A nanobody against a bacterial deaminase-family protein, edit by edit

The surface this nanobody covers is greasy in the middle and charged around the rim. At its center, the target offers strand residues with aromatic and aliphatic side chains. On one side is a loop with more hydrophobic bulk, and on the other a helix carrying both acidic and basic groups. The target is a CMP/dCMP-type deaminase domain-containing protein from Bacillota, and the sequence used may be one domain of it. None of these binders has been made or tested: structures and binding effects alike are computed.

Target sequence: MTELIQKQWKEHSICAAIVNEKMEIISTGKTTIAQTNDPTAHAEVNAIRSACKLLKTATLPTGYWLYSTFEPCPLCSSAIIWSGIDGVVYANDPRFRGSLPNWSFIKCKTILEQGYDIHPVALIEHFMLDDIKNYFTRHEI

Starting nanobody, 114 residues: QVQLQESGGGLVQAGGSLRLSCAASGSLSSFNGVGWYRQAPGKQREFVAISVRGLTDYAGSVKGRFTISRDNAKNTVYLQMNSLEPEDTAVYYCNVIRLVFDYWGQGTQVTVSA

Co-folded model of the target and the binder:
């Protein structure tokens, strides 16, 4: 998680990582929407795509978790369910980002709960929140 | 279905130590996360500590003073609280997480006198 926070600061973007059952980082991702002209190129989606490409699978193995610096939006929450990820950890969410627009217009928790029949996903909220909770406020001028 | 019982609270002078225990009715390994929260009178419940897949996180106000641990053989989660301050006075709640759901104990009172 500390490495992920440092990546967010350096790249000024939301960052995500896929971690295997042995707690090894398999892939990372950052937001690349403008660079790729792809509105779906969110950090979480990019991390999932990279992990699946590396492992040559459309569904990640048991025990794979996603770590993100910010609450997954509805797009990314759905991608998490479809990818076979068993759990999600995130740090920040709209409650702590000041005046920025709320792109999490449906809570990740709600989507993961309602997606149970497709794939159950554990959720840990606000992990290491104090380390990054003012990021968006500080970069708002 | 999930039952949690906290113990180890009490009255302690500032600078002292306490260890809270939380006994779970089921196997600790079945939970995705285990943690501690606290609630002072007139305040909202606040995060204290969590353990997830061997990783730990702490509220900034307790970091370096509090340590979360677990004993899977005893199905017990611990919170070691050192260098206690009057501001640590609260009801402490054990928390476990299974999927998207949180489960809570009844709480144990910790009072730190000046």
């Amino acid at each position: 998680m500390t490495e992920l926070i440092q990546k967010q600061w350096k790249e000024h973007s939301i960052c995500a990582a896929i971690v295997n059952e042995k707690m090894e980082i398999i892939s990372t991702g950052k937001t690349t929407i403008a660079q790729t002209n792809d509105p779906t190129a969110h950090a979480e989606v990019n991390a999932i795509r990279s992990a699946c490409k590396l492992l040559k699978t459309a569904t990640l193995p048991t025990g794979y978790w996603l770590y993100s610096t910010f609450e997954p939006c509805p797009l990314c929450s759905s991608a998490i369910i479809w990818s076979g990820i068993d759990g999600v950890v995130y740090a920040n969410d709209p409650r702590f980002r000041g005046s920025l627009p709320n792109w999490s217009f449906i809570k990740c928790k709600t989507i993961l709960e309602q997606g149970y029949d497709i794939h159950p996903v554990a959720l840990i909220e606000h992990f290491m929140l104090d380390d990054i909770k003012n990021y968006f406020t500080r970069h708002e001028i | 279905q999930v039952q949690l019982q906290e113990s180890g609270g009490g009255l302690v002078q500032a600078g002292g130590s306490l260890r809270l225990s939380c006994a779970a009715s089921g196997s600790l390994s079945s939970f995705n996360g285990v943690g501690w929260y606290r609630q002072a009178p007139g305040k909202q419940r606040e995060f204290v500590a969590i353990s997830v897949r061997g990783l730990t996180d702490y509220a900034g106000s307790v970091k370096g003073r509090f340590t979360i641990s677990r004993d899977n053989a005893k199905n017990t989660v611990y919170l070691q609280m050192n260098s206690l301050e009057p501001e640590d006075t609260a009801v402490y709640y054990c928390n476990v997480i299974r999927l998207v759901f949180d489960y809570w104990g009844q709480g144990t009172q910790v009072t730190v006198s000046a």

Residues are numbered sequentially along each chain, not by an antibody scheme. In the starting model, the binder's CDR1 and CDR2 covered the greasy center. N32 and V52 lay against the target's W65, V52 also reached I124, and I50 met F127. R53 reached into a neighboring pocket of loop and strand residues, while D57 sat by F127 and M128. CDR3 ran along the helix and the adjoining strand, with L99 against Y116 and P120 and D102 in a salt bridge with K109. This design was the first baseline.

The first variant carried R53→Y in CDR2. The arginine's side chain hydrogen-bonded to the backbone of the target's N20 and G63 and lay against M23 and W65. Annotation for the binder: R53→Y was predicted to make it bind the target much worse, so the baseline stayed. The model gave no trustworthy placement for Y53, so its contacts can't be read. A likely reason is that tyrosine, uncharged and with a single hydroxyl, could not replace arginine's several hydrogen bonds.

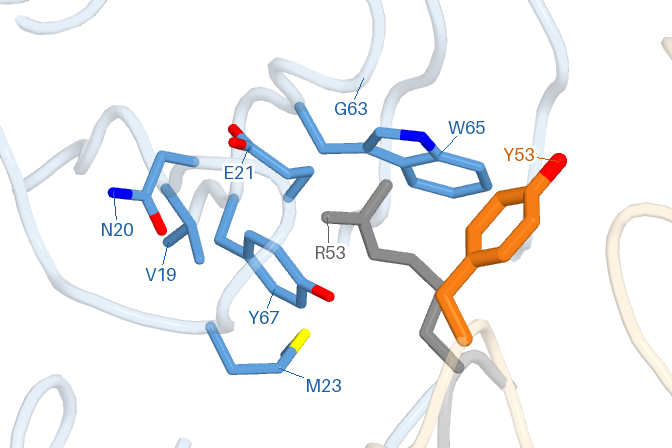
R53→Y near the target's N20, M23, G63, W65 and Y67, with the old side chain in gray, the new one in orange and the target's residues in blue. In every panel, a dashed line is a polar contact in that particular model; the text goes by what most predictions agree on, which may be fewer bonds.

The next variant paired V52→F with D57→N, both in CDR2. V52 touched W65 and I124; D57 touched F127 and M128 and hydrogen-bonded to M128's backbone. The way I see it, the pair was a non-event for predicted binding, and the baseline was kept. F52 spread over W65, Y67, V89, I124 and F127, while N57 kept its neighbors but lost the hydrogen bond. R53 also gained a hydrogen bond to Y67. Gains and losses may have offset each other, but the pair can't be separated.

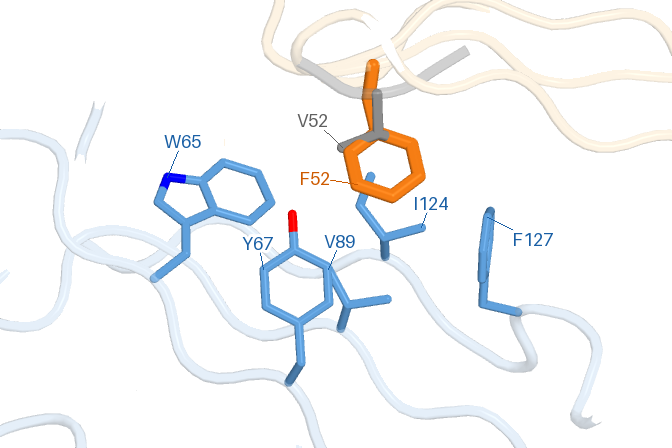
V52→F beside the target's W65, Y67, V89, I124 and F127.

Another pair followed: R53→L and D57→Y. As before, R53 held the backbone of N20 and G63, and D57 held the backbone of M128. With the pair as mutant and the baseline as reference, the prediction was much worse, and neither replacement was carried forward. Neither new side chain could be placed with confidence. Leucine cannot hydrogen-bond through its side chain, which probably hurt, though this variant alone doesn't show how much each replacement contributed.

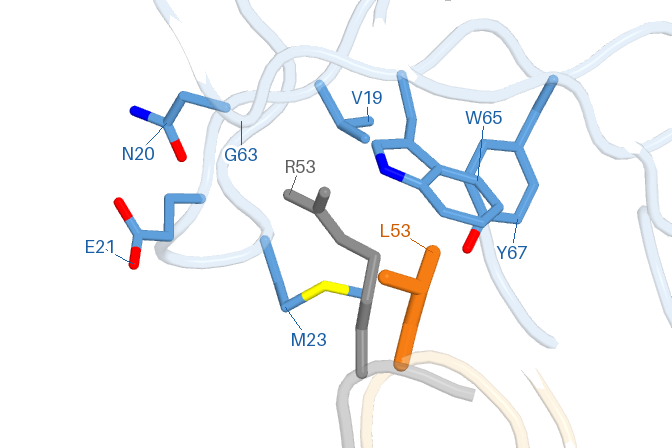
R53→L near the target's N20, M23, G63, W65 and Y67.

L55→Q changed a CDR2 residue that rested on the target's M23 and Y67. The L55→Q variant probably bound more strongly, by a plain margin in the predictions, and it became the new baseline. Q55 still touched M23 but let go of Y67. R53 now hydrogen-bonded to Y67, giving up its bond to G63's backbone while keeping the one to N20's. Perhaps a polar side chain simply suited this edge better than a greasy one; the contacts alone don't settle it.

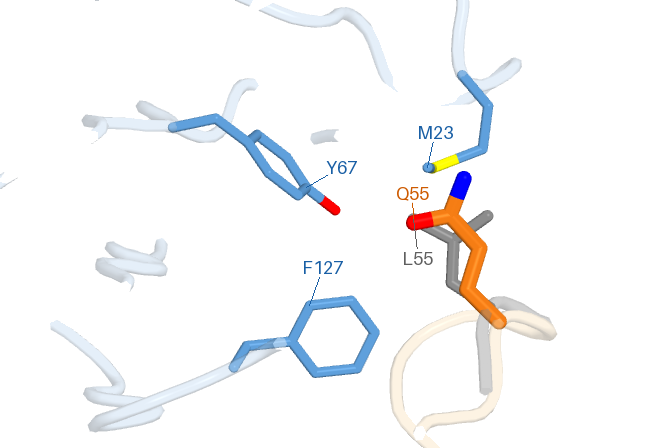
L55→Q beside the target's M23, Y67 and F127.

On this Q55 baseline, R53→V replaced the arginine that bonded to N20's backbone and to Y67 and lay against M23 and W65. The replacement was predicted to render the binder far less sticky toward the target, and the baseline was unchanged. V53 had no dependable placement. Valine is short, uncharged and unable to hydrogen-bond through its side chain, so the polar part of arginine's role probably went unfilled.

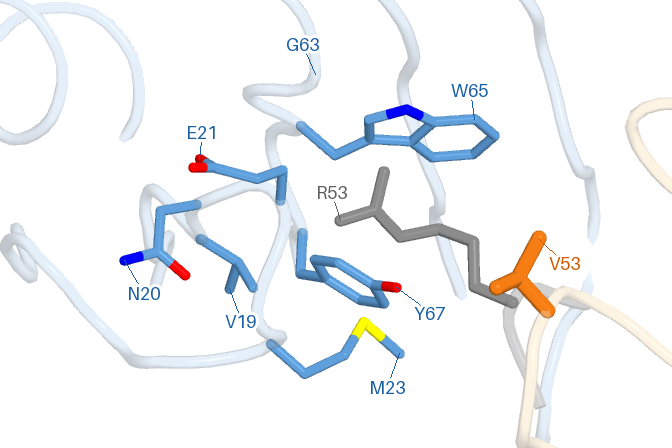
R53→V near the target's N20, M23, G63, W65 and Y67.

V52→P came next. In the baseline, V52 sat against W65, I124 and F127, in the middle of the greasy patch. Against the baseline, the V52→P variant lost heavily on predicted affinity and was dropped. No reliable contacts could be assigned to P52. Proline is hydrophobic too, so greasiness was not the issue; its rigid ring may have disturbed the shape of the CDR2 loop.

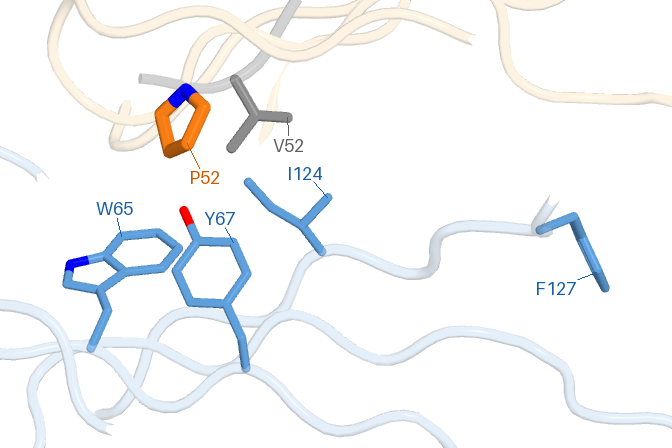
V52→P beside the target's W65, Y67, I124 and F127.

D57→V removed an acid that touched F127 and M128 and hydrogen-bonded to M128's backbone, but also sat near the like-charged D131. Annotation for the binder: D57→V was predicted to make it bind the target much worse, and D57 was retained. The model was unsure where V57 went. Relief from the nearby acid evidently did not pay for the change. Valine's lack of any polar group may be to blame, since asparagine, which is polar, had been tolerated here alongside V52→F.

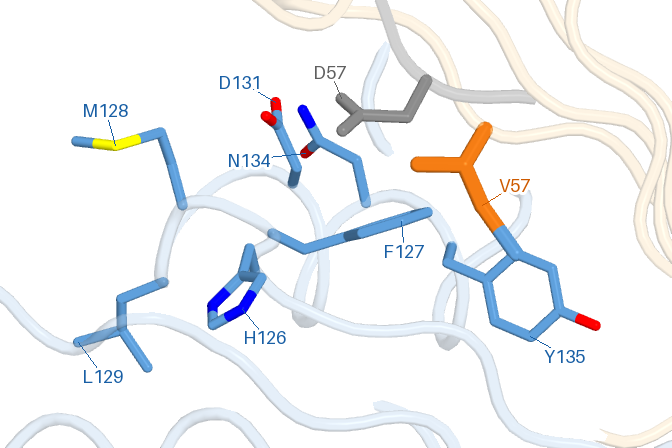
D57→V near the target's H126, F127, M128, L129 and D131.

R53→L returned, this time alone and on the Q55 baseline. The arginine again had its bonds to N20's backbone and Y67, and its packing on M23 and W65. The way I see it, this was a large loss for predicted binding, and the baseline held. Here the new contacts could be read: L53 still covered M23 and W65, but both hydrogen bonds were gone, and Q55 no longer touched M23. Greasy contact was apparently not enough at this position.

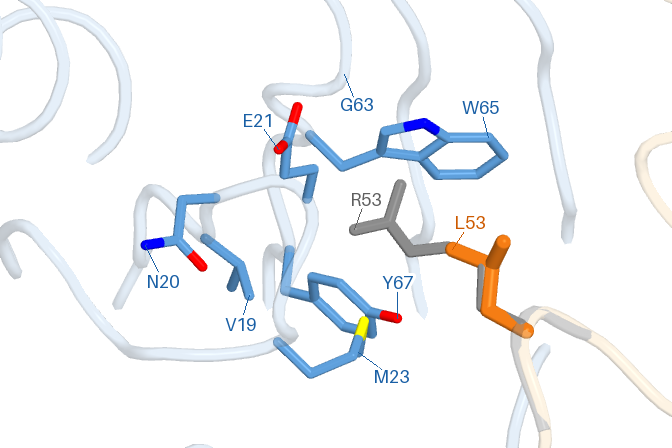
R53→L, as a single replacement, near the target's N20, M23, G63, W65 and Y67.

The next variant joined G33→N in CDR1 with L99→N in CDR3. G33 only just met I124, whereas L99 lay against Y116 and P120 and shared a backbone-to-backbone hydrogen bond with L123. With the pair as mutant and the baseline as reference, the prediction was much worse, and both were set aside. Neither asparagine had a dependable position. Putting a polar group where L99 met greasy neighbors is a plausible cost, but so is adding a side chain at G33.

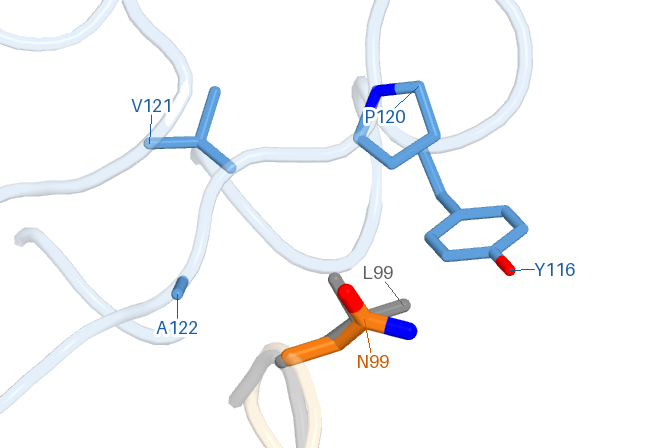
L99→N beside the target's Y116, P120, V121 and A122.

V52→E put an acid where valine had rested on W65, I124 and F127. The V52→E variant probably bound far less strongly, according to the model, and V52 stayed. No trusted pose emerged for E52. The likely reason is simple: a negative charge would be poorly served among hydrophobic neighbors.

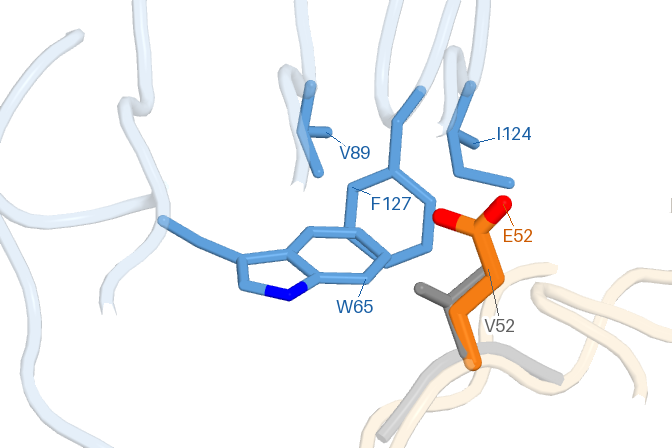
V52→E laid onto the earlier design's pose, near the target's W65, V89, I124 and F127.

G33→V tested the CDR1 glycine by itself. G33 had little more than a grazing contact with I124. The replacement was predicted to render the binder much less sticky toward the target, and the glycine was kept. V33 could not be placed with confidence. Valine suits a greasy patch chemically, so the trouble was more likely its size, in a spot where glycine had no side chain at all.

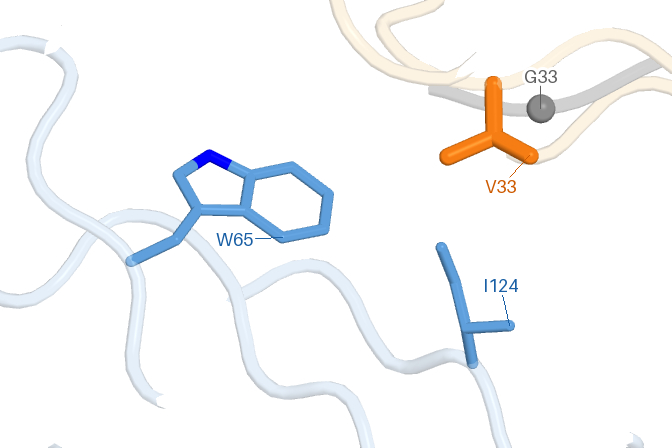
G33→V beside the target's W65 and I124.

R53→Y was tried again, now with Q55 present. The arginine bonded to N20's backbone and to Y67, and lay against M23 and W65. Against the baseline, the R53→Y variant lost by a wide margin on predicted affinity, and R53 remained. As on the starting design, Y53 had no clear placement. Tyrosine's one hydroxyl again looks like a poor stand-in for arginine's charged, multiply bonding group.

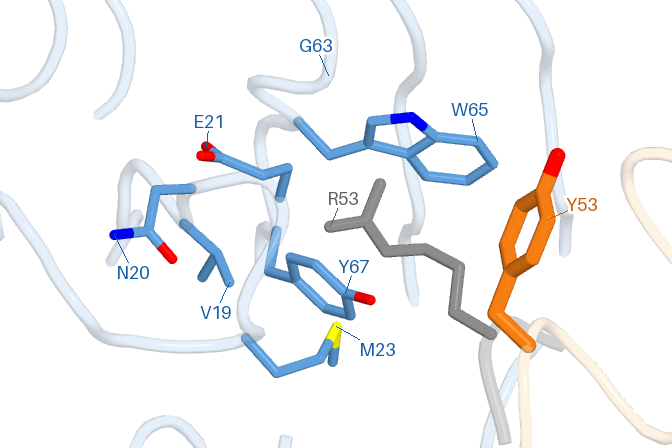
R53→Y laid onto the earlier design's pose, near the target's N20, M23, G63, W65 and Y67.

N32→H in CDR1 and F101→Y in CDR3 were introduced together. N32 lay against W65 and A122; F101 lay against E113 on the helix. Annotation for the binder: the pair was predicted to make it bind the target better, by a plain margin, and both replacements joined the baseline. H32 kept its neighbors, while Y101 still covered E113 and added a hydrogen bond to it. V100 also reached L123. Some contacts were lost, including D102's salt bridge with K109 and G60's backbone hydrogen bond to D130. Tyrosine's hydroxyl probably helped, but the pair was never split, so neither replacement can claim the gain.

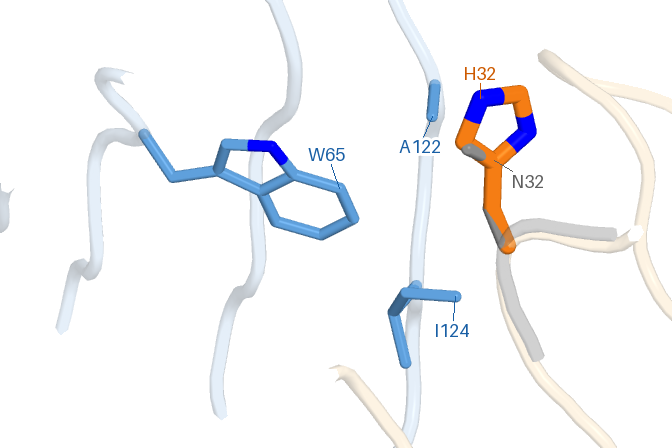
N32→H beside the target's W65, A122 and I124.

T56→V in CDR2 was combined with L99→M in CDR3. T56 just grazed F127, while L99 lay against Y116 and P120 and paired backbone to backbone with L123. The way I see it, the combination was a plain loss for predicted binding, and the baseline stood. V56 grazed F127 as before. M99 kept the backbone bond but shifted its packing to P120, V121 and A122, leaving Y116, and V52 lost touch with W65. Those lost contacts may explain the drop, though not which replacement caused it.

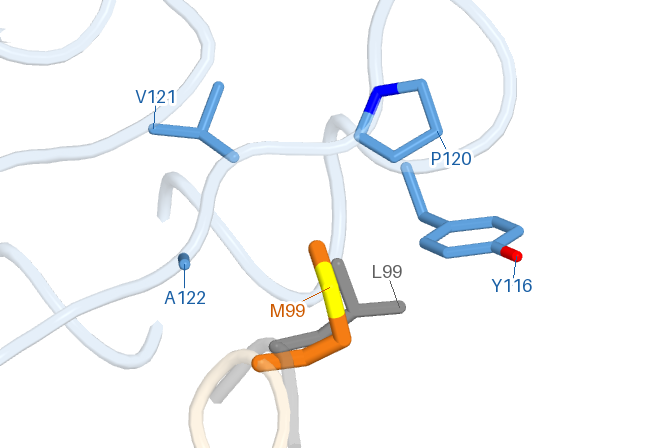
L99→M beside the target's Y116, P120, V121 and A122.

R53→W put a large aromatic side chain in place of the arginine, which now bonded to the backbone of both N20 and G63 and rested on M23 and W65. With R53→W as mutant and the baseline as reference, the prediction was much worse, and R53 was kept. W53 had no dependable placement. Tryptophan brings plenty of greasy surface but no positive charge, and it has only one group that can hydrogen-bond.

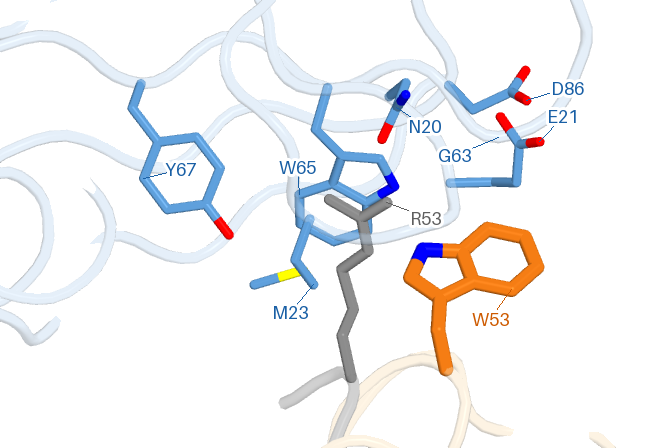
R53→W near the target's N20, M23, G63, W65, Y67 and D86.

The best design overall was therefore the start plus L55→Q, N32→H and F101→Y, with predicted binding far better than the starting nanobody's. Its modelled interface earned moderate confidence. Q55 touched M23 and L129, Y101 bonded to E113, D57 formed a salt bridge with K133, and the framework residue K63 formed one with D130.

Final design: QVQLQESGGGLVQAGGSLRLSCAASGSLSSFHGVGWYRQAPGKQREFVAISVRGQTDYAGSVKGRFTISRDNAKNTVYLQMNSLEPEDTAVYYCNVIRLVYDYWGQGTQVTVSA

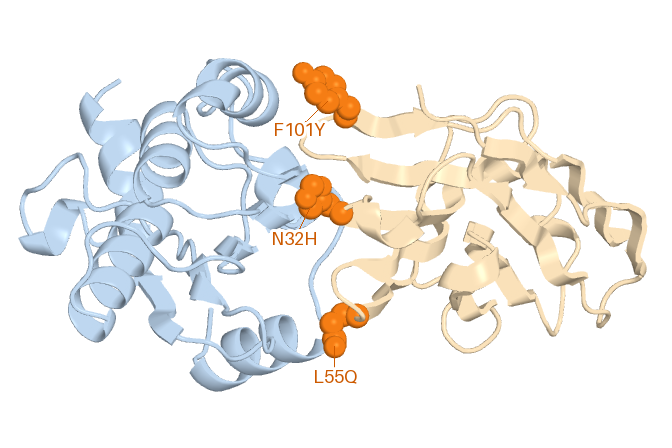
The whole final complex, with the target in pale blue, the binder in pale orange and the side chains that differ from the start as orange spheres.

What does this target want from a binder? The predictions favor, above all, an arginine at position 53, where it can hydrogen-bond around N20, G63 and Y67 while covering M23 and W65. Tyrosine, leucine, valine and tryptophan were all predicted to be much worse there. Position 52 faces W65, I124 and F127 and favors a hydrophobic side chain such as valine; phenylalanine was tolerated alongside D57→N, but proline and glutamate should be avoided. Position 33 favors glycine, since valine alone was costly and asparagine fared badly in a pair. Position 57 favors a polar residue, preferably the original aspartate, over valine. At position 55, near M23, glutamine was favored over leucine. Leucine looks like the safe choice at position 99, though both of its replacements were tested only in pairs. Histidine at 32, against W65 and A122, and tyrosine at 101, against E113, are favored as a pair, with their separate shares unknown.